Side-chain replacements in a minibinder against a Sphingobacteriaceae ROK family protein

The target is a ROK family protein from Sphingobacteriaceae, and the sequence used may represent one domain of it. The site comprises a helical stretch near the C-terminus, the loop leading into it and a helix near the N-terminus. The 87-residue binder meets this surface with its first and third helices.

Target sequence: MLNDVKGAAYAELKFGLAKNTKNSLIILMDWGIGLGIVSNGEVYLGRDGYSGEVGHMPFIDNGELCYCGKRGCLETVASGIALVNNAKQEIQKGELTKLNELQPDELQHLTPTHIIEAANKGDQFAINQISKLGTNLGKAFASLIQLLNPELIVLGGKIAKANELITIPIQQAINSYTMAILKEHCDIKVSSLNLDSNTVGLTNYFITKYLSVELLHKSKI

Starting binder sequence: SSEIDVINMMSPMSKELLQKIIDKKKEKGLLTKESLKLIKEIRKEIKKFRRTLIKMVKNGESIDTIMKVAMKGIDKIFFLLEELVLN

Backbone model:
């Protein structure tokens, strides 16, 4: 079975915004951060299916401990978990935000969706938290663009529902950290397929079955 | 909802794969009476899949229940598609 981001990448390639691309990246921005790589019109899996572990790339010197056991992984500053944890810390320090109006059990179980909804209603604290997340994502994307020379980056997951609140900081960071010729040929777009943590598992199951039959079909006369 | 959008994506994908298999069988002169029966059943199951699951989502069924029914429907469709390929 394909992991969630590989399944999402195949769906985008076959029926989404990555259709007809040869070289594109699919980014799932949920609790974690996932990368699917389309190379030569196909989803690149790596030797063991572990291609695109971008969340565990070293990013912050002397940074926070990641659950993978290393310090300073991108995921510690650029994921839904990071967004929630940083917001909780700043709220505990007394930052002014409508998120303080949540019941204590809701605040204990704060989600990226809570923060995105607050930001979409004009909460400046939430907007700033999303902007910081977008800046870190955009720095990482600049590295990926320079490594892989993609024509398109498709953004999915719950954090992509912040729309311009996340895509503008991402684009600004790409503009600052990416060679001009590379960024000029790479579009950043929010997925039209509405894949998130509730649906990506079913999508992966379907894509796995689809690929199995498609392969069998190609092998028959 | 995201569930509805994902379910609505799966029907055209299944139909496209079915059509690729049909086209290849026509090219090779391999479209038998048995193949035609399978094609009818596959179309029926694709339609049933979408209808059943959209209704379940709109009725507020739990995600776990929707997933179980969806996986069974996916299994049936792709079992029949595999049978068609091998036939």
């Amino acid at each position: 079975m394909l992991n969630d981001v590989k399944g999402a990448a195949y769906a985008e390639l076959k029926f989404g915004l990555a259709k007809n691309t040869k070289n594109s990246l699919i980014i799932l921005m949920d609790w974690g951060i996932g990368l699917g790589i389309v190379s030569n019109g196909e989803v690149y899996l790596g030797r063991d299916g572990y291609s695109g572990e971008v969340g565990h790339m070293p990013f912050i010197d002397n940074g926070e401990l990641c659950y993978c056991g290393k310090r300073g992984c991108l995921e510690t500053v650029a994921s839904g978990i990071a967004l929630v944890n940083n917001a909780k810390q700043e709220i505990q320090k007394g930052e002014l935000t409508k998120l303080n109006e949540l019941q204590p059990d809701e605040l204990q179980h704060l989600t990226p969706t809570h923060i995105i909804e607050a930001a979409n209603k004009g909460d400046q604290f939430a907007i700033n938290q999303i902007s910081k997340l977008g800046t870190n994502l955009g720095k990482a994307f600049a590295s990926l663009i320079q490594l892989l020379n993609p024509e398109l980056i498709v953004l999915g997951g719950k954090i992509a529902k912040a729309n311009e609140l996340i895509t503008i900081p991402i684009q600004q960071a790409i503009n600052s950290y990416t060679m001009a010729i590379l960024k000029e040929h790479c579009d950043i777009k929010v997925s039209s397929l509405n894949l998130d943590s509730n649906t990506v598992g079913l999508t992966n199951y379907f894509i796995t079955k689809y690929l199995s039959v498609e392969l069998l079909h190609k092998s028959k006369i | 909802s995201s569930e509805i959008d994902v379910i609505n994506m799966m029907s055209p994908m299944s139909k496209e794969l079915l059509q690729k298999i049909i086209d290849k069988k026509k090219e090779k002169g391999l479209l038998t009476k048995e193949s035609l029966k399978l094609i009818k059943e596959i179309r029926k199951e694709i339609k049933k899949f979408r209808r059943t699951l959209i209704k379940m989502v709109k009725n507020g069924e739990s995600i776990d229940t929707i997933m179980k029914v969806a996986m069974k429907g996916i299994d049936k469709i792709f079992f029949l598609l595999e049978e068609l390929v091998l036939n």

All structures and outcomes here are computed, with no laboratory measurement behind them. Each variant is made from, and compared with, the best design so far, called the parent. Replacements are always in the binder, and the residues they contact belong to the target.

The first variant is Lys20→Tyr/Met71→Lys/Phe78→Met. Lys20 forms a salt bridge with Glu214 near the like charge of target Lys14, Met71 rests on Tyr205, and Phe78 lies against Phe206, Lys209, Tyr210 and Val213. The variant is expected to equal the parent in binding and is not kept. Tyr20 trades the salt bridge for contact with His217, while Lys71 and Met78 retain their predecessors' partners, which may explain the even result.

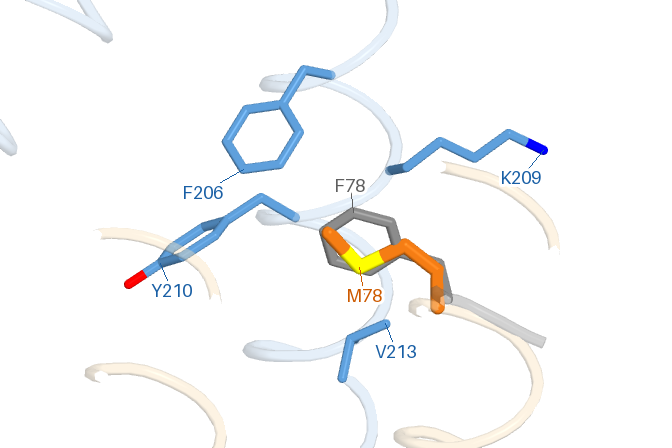
Phe78→Met, with the old side chain gray, the new one orange and target Phe206, Lys209, Tyr210 and Val213 blue. Only one of the repeated predictions is pictured each time, with dashes for its possible hydrogen bonds; some don't hold up in repeat predictions, and the text doesn't count them.

In Glu3→Lys/Asp5→Asn/Glu27→Ala, Glu3 lies on Thr199, Asp5 hydrogen-bonds to Asn194, and Glu27 has no stable partner. The set is predicted to leave the interaction unchanged, and the parent stays. Lys3 still meets Thr199, Asn5 only grazes the Ser192–Asn194 loop, and Ala27 makes no lasting contact. The lost hydrogen bond appears dispensable in this combination.

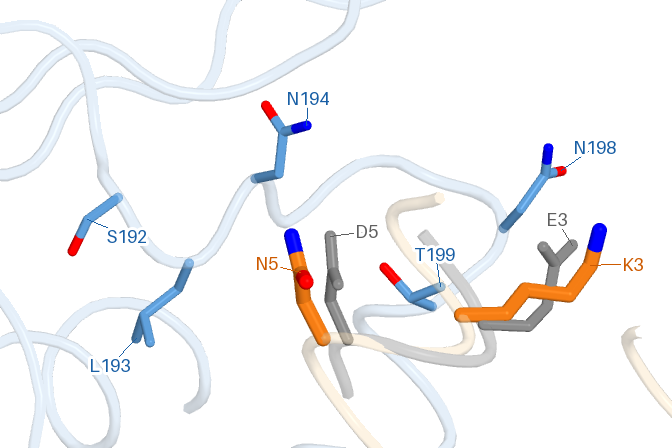
Asp5→Asn and Glu3→Lys beside target Ser192, Leu193, Asn194 and Thr199.

Ile21→Met alters a first-helix residue resting on His217. Predicted affinity is flat, so the replacement is set aside. Methionine also reaches His217, suggesting that branched and unbranched nonpolar chains serve equally against the ring.

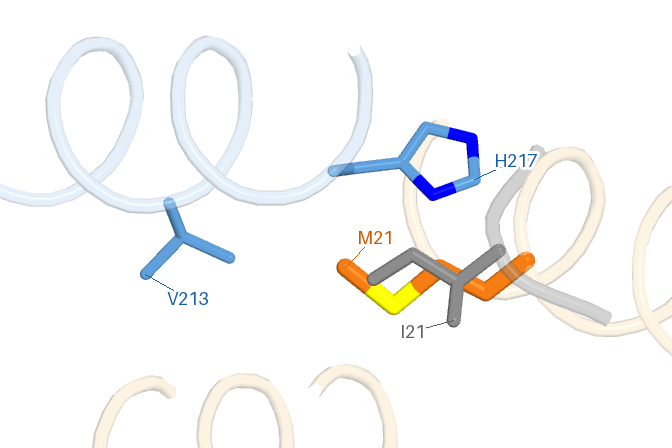
Ile21→Met beside target Val213 and His217.

Glu82→Lys reverses the charge of a third-helix residue lying against Leu216. With it, the target is expected to be held equally tightly, and Glu82 remains. Lysine keeps the contact, which probably depends on the aliphatic stem common to both residues.

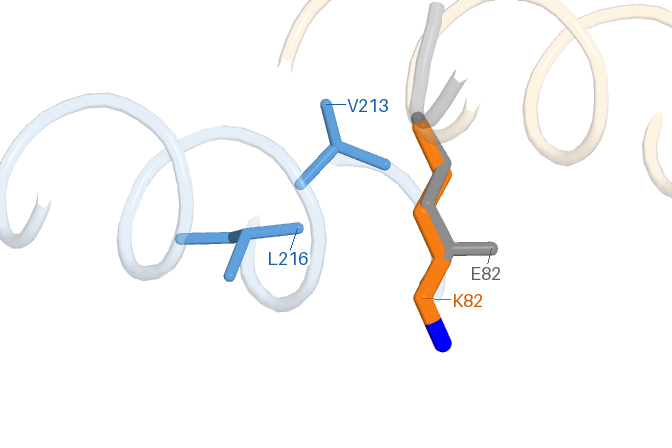
Glu82→Lys beside target Val213 and Leu216.

The next variant is Asp5→Asn/Met71→Lys/Leu86→Lys. Asp5 hydrogen-bonds to Asn194, Met71 contacts Tyr205, and Leu86 meets Leu216 and Lys220. This binder is predicted to bind more strongly and becomes the parent. Asn5 hydrogen-bonds to the Ser192 backbone and rests on Leu193, while binder Ser2 gains hydrogen bonds to Thr199 and the Asn194 backbone. Lys71 keeps Tyr205, and Lys86 keeps only Leu216. Better anchoring to the loop may contribute, since an amide can donate to a backbone carbonyl where a carboxylate cannot. No replacement is isolated, however, and both Asn5 and Lys71 appeared earlier in neutral variants.

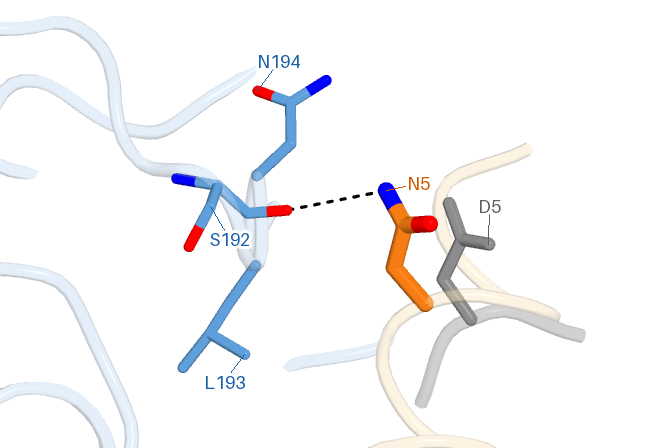
Asp5→Asn beside target Ser192, Leu193 and Asn194.

Ile63→Asp changes a third-helix residue that just brushes Asn198. The variant is expected to match the new parent and is not retained. Asp63 has no stable partner, and binder Ser2 and Glu3 lose Thr199. Position 63 seems too peripheral for its chemistry to matter much.

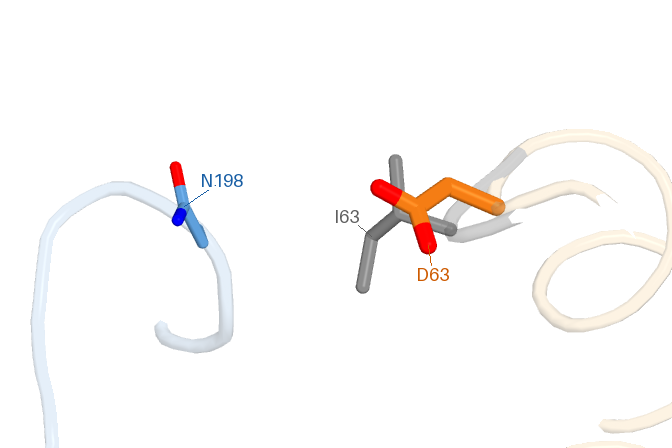
Ile63→Asp near target Asn198.

In Lys24→Ser/Ile63→Met/Phe78→Tyr, Lys24 spans His217 and Ile221, Ile63 skims Asn198, and Phe78 occupies the patch around Phe206 and Tyr210. The modelled interaction is about as strong as before, and the parent stands. Ser24 scarcely reaches His217, Met63 remains marginal, and binder Ser2 loses its recently gained hydrogen bonds. Tyr78 preserves the phenylalanine's contacts, so the patch apparently accommodates a hydroxyl.

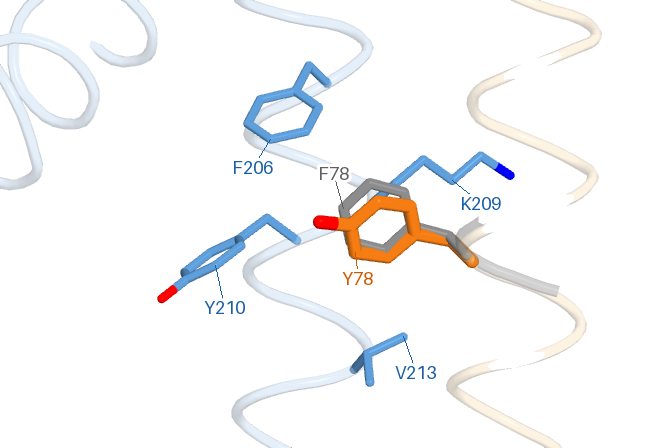
Phe78→Tyr against target Phe206, Lys209, Tyr210 and Val213.

Ile21→Met is now applied to this parent, again at the His217 contact. Computed affinity stays level, and isoleucine is kept. Met21 maintains the contact, while binder Lys86 slips off Leu216 at no evident cost.

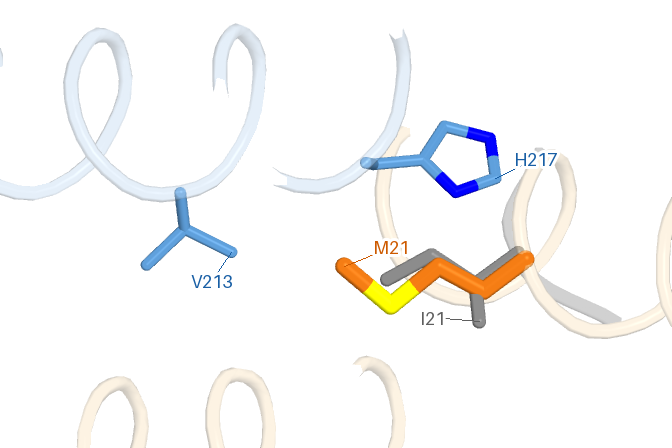
Ile21→Met near target Val213 and His217.

Glu16→Gln/Phe78→Leu/Val85→Ile involves both helices. Glu16 touches target Phe15, Phe78 sits in its patch, and Val85 meets Leu216, His217 and Lys220. With these replacements the target is expected to be held more weakly, and they are discarded. Gln16 loses Phe15, whereas Leu78 and Ile85 keep the same partners. Elsewhere, binder Ile74 loses Lys209 and Lys86 loses Leu216, while Glu82 gains Val213. These scattered changes do not identify a cause.

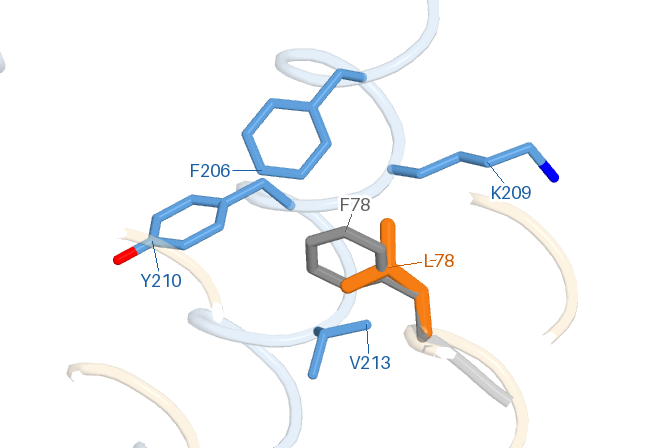
Phe78→Leu against target Phe206, Lys209, Tyr210 and Val213.

Glu82→Gln removes the charge beside Leu216. This binder is predicted to bind as strongly as the parent, which is retained. Gln82 keeps the contact, reinforcing the inference that charge matters little here. Binder Ser2 again loses its hydrogen bonds to Asn194 and Thr199, so these appear nonessential.

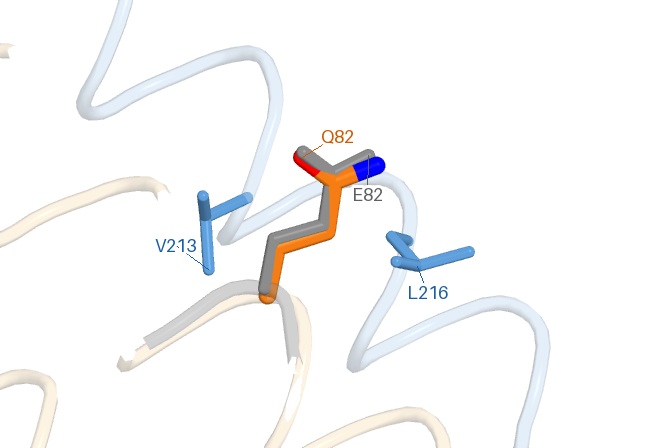
Glu82→Gln beside target Val213 and Leu216.

In Ile21→Val/Phe78→Lys/Glu82→Ile, the outgoing residues contact His217, the Phe206–Tyr210 patch and Leu216, respectively. The variant is expected to fall short of the parent and is dropped. Val21 keeps His217, and Ile82 adds Val213. Lys78 loses Phe206 and Tyr210 and brings a positive charge close to Lys209, while binder Lys24 loses Ile221 and Ser2 loses hydrogen bonds. Charge repulsion in a largely nonpolar patch is a plausible cause, though it is not tested alone.

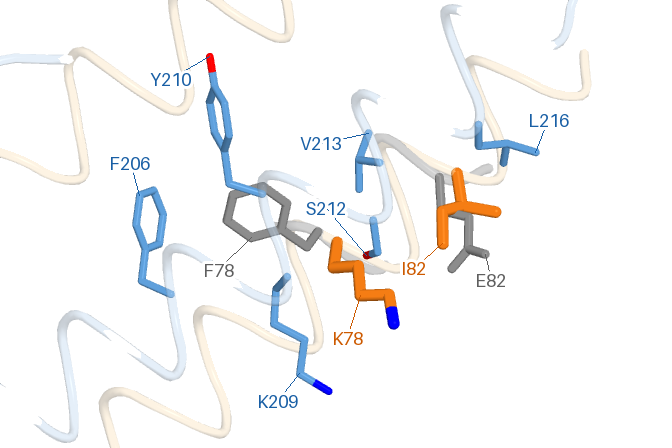
Phe78→Lys and Glu82→Ile beside target Phe206, Lys209, Tyr210, Val213 and Leu216.

Next is Met13→Asn/Lys20→Ala/Ala70→Glu. Met13 nestles among target Phe15, Phe206, Ile207 and Tyr210, Lys20 pairs with Glu214, and Ala70 faces Leu202. The set is predicted to weaken the interaction greatly and is rejected. No reliable bound arrangement emerges, so new contacts cannot be assigned. Polar groups at 13 and 70 would face hydrophobic surfaces, and either could be responsible. The salt bridge is a less likely cause, since the first variant lost it without penalty.

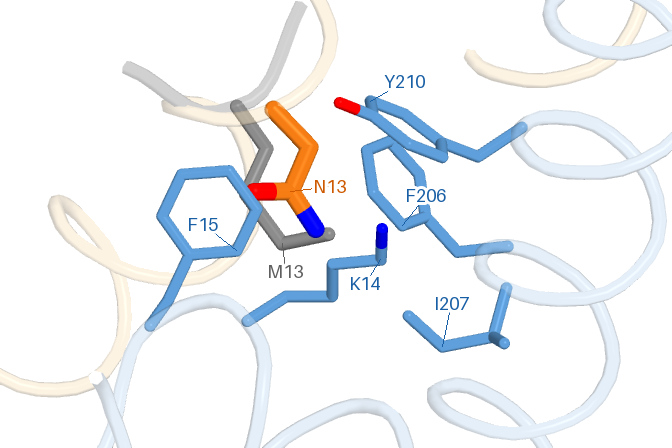
Met13→Asn, laid onto the parent's pose, among target Lys14, Phe15, Phe206, Ile207 and Tyr210.

Pro12→Ala changes a first-helix residue with no stable target contact. Predicted affinity rises, and this variant becomes the parent. Ala12 rests against target Phe15, adding nonpolar contact next to binder Met13. Alanine also restores the backbone NH that proline lacks, which may allow a more regular helix.

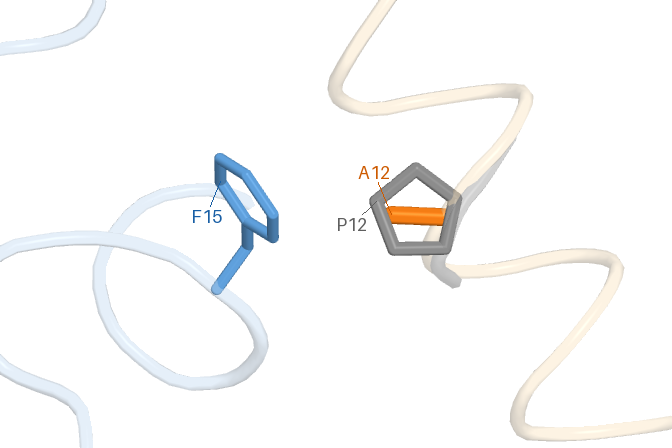
Pro12→Ala beside target Phe15.

Ile74→Tyr/Phe78→Val/Lys86→Arg lies wholly in the third helix. Ile74 contacts Tyr205, Phe206 and Lys209, Phe78 covers the adjoining patch, and Lys86 touches Leu216. The target is expected to be held far more weakly, and the parent stays. Tyr74 loses Tyr205, Val78 loses Phe206 and Tyr210, and Arg86 hardly reaches Leu216. Binder Asp75 also loses its salt bridge to Lys209, and Met13 its contact with target Lys14. Enlarging one central side chain while shrinking its neighbor may spoil the helix's fit.

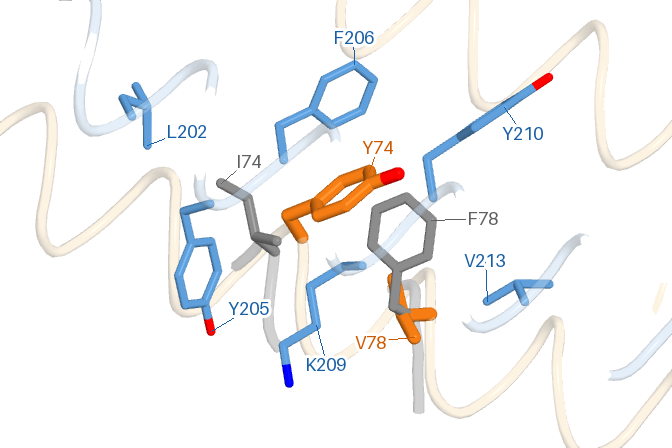
Ile74→Tyr and Phe78→Val against target Tyr205, Phe206, Lys209, Tyr210 and Val213.

In Lys20→Tyr/Phe78→Ile/Glu82→Asn, Lys20 by now only skims Tyr210, Glu214 and His217, Phe78 holds its usual patch, and Glu82 touches Leu216. This binder is predicted to bind as strongly as the parent and is not adopted. Tyr20 meets His217, Asn82 keeps Leu216, and binder Lys24 loses Ile221. Ile78 retains only Lys209 and Val213. Unless Tyr20 compensates, losing the aromatic partners of position 78 cannot alone explain the earlier declines.

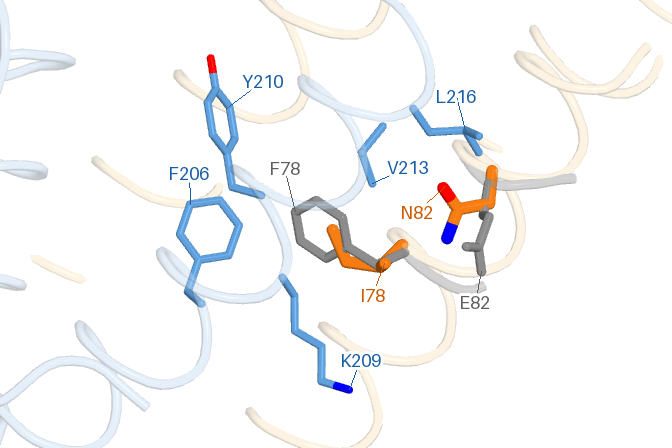
Phe78→Ile and Glu82→Asn beside target Phe206, Lys209, Tyr210, Val213 and Leu216.

In Met10→Ile/Leu31→Met/Lys71→Met, Met10 lies on Leu202 and Phe206, the loop residue Leu31 has no regular partner, and Lys71 rests on Tyr205. The variant is expected to equal the parent in binding and is set aside. Ile10 and Met71 keep those contacts, and Met31 makes no lasting one. Binder Val6 gains Leu202, while Glu82 loses Leu216. Another sizeable hydrophobic residue apparently suffices at position 10.

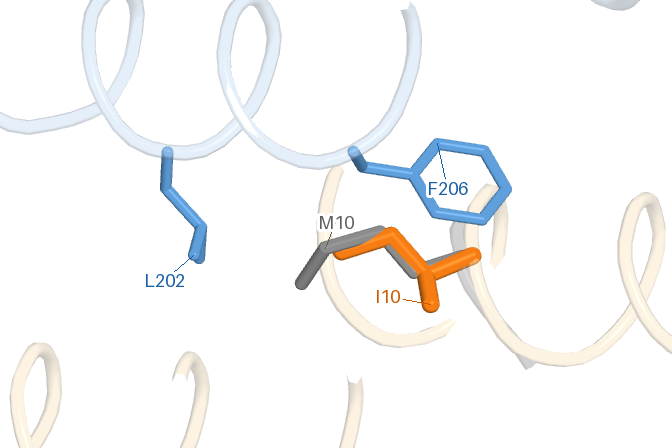
Met10→Ile against target Leu202 and Phe206.

Met10→Ala shortens that same side chain on Leu202 and Phe206. It is predicted to weaken the interaction sharply, and methionine is kept. The binder adopts a different pose, with Ala10 against Leu211. A methyl group probably cannot fill the space that methionine or isoleucine occupies, leaving the original arrangement without an anchor.

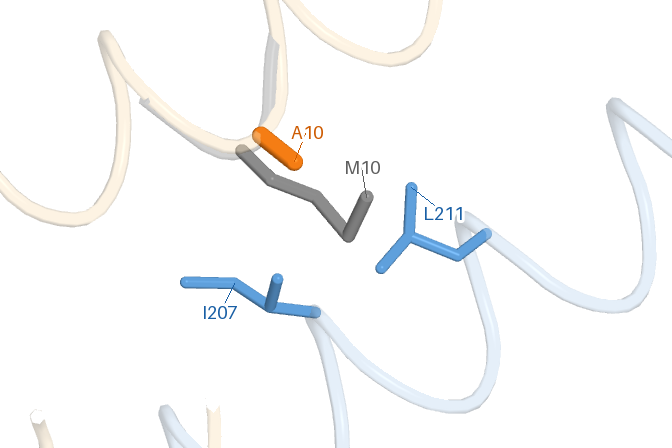
Met10→Ala, with the parent binder laid onto the new pose, near target Ile207 and Leu211.

Ile21→Val trims the residue resting on His217. Predicted affinity is unchanged, and the parent remains. Val21 keeps His217, while binder Lys24 exchanges its Ile221 contact for hydrogen bonds to the backbones of His217 and Lys220. This position seems tolerant of side-chain size.

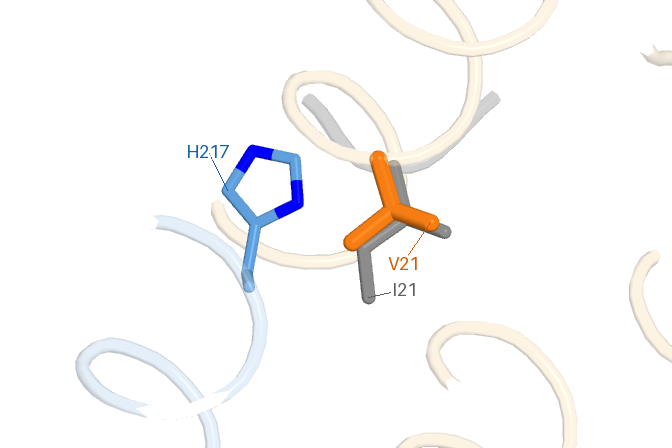
Ile21→Val beside target His217.

The best design overall carries Asp5→Asn/Pro12→Ala/Met71→Lys/Leu86→Lys. Its interface is predicted with confidence, and its computed binding is far better than that of the starting design.

Final binder sequence: SSEINVINMMSAMSKELLQKIIDKKKEKGLLTKESLKLIKEIRKEIKKFRRTLIKMVKNGESIDTIMKVAKKGIDKIFFLLEELVKN

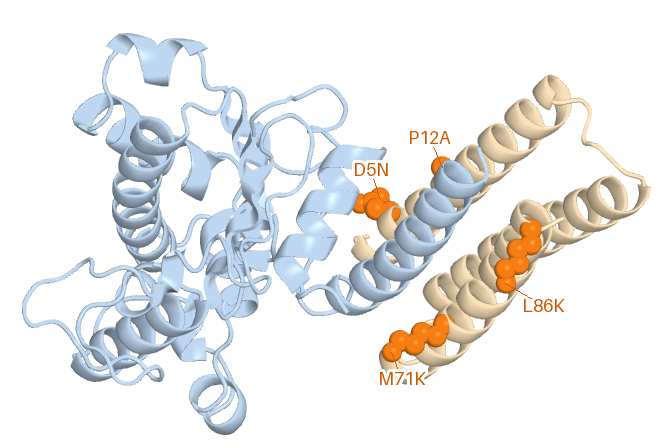
The final complex, with the target pale blue, the binder pale orange and side chains that differ from the start as orange spheres.

The predictions favor a hydrophobic core over target Phe15, Leu202, Tyr205, Phe206 and Tyr210. Binder position 10 needs bulk, such as methionine or isoleucine, and alanine is preferred to proline at 12. Met13, Ala70 and Ile74 are best preserved, along with the Asp75 salt bridge to target Lys209, although the evidence comes only from combined replacements. Position 78 accepts phenylalanine, tyrosine, methionine or isoleucine in the combinations tried, whereas leucine, valine and lysine occur only in variants predicted to bind more weakly.

At the edges, the predictions favor Asn5 beside the target loop together with Lys71 and Lys86, as a set. Binder position 21 accepts several nonpolar residues, and 20, 63 and 82 tolerate varied chemistry. The changes to avoid are a small side chain at 10 and, less certainly, polar groups at 13 or 70, a bulky ring at 74 and a positive charge at 78 beside target Lys209.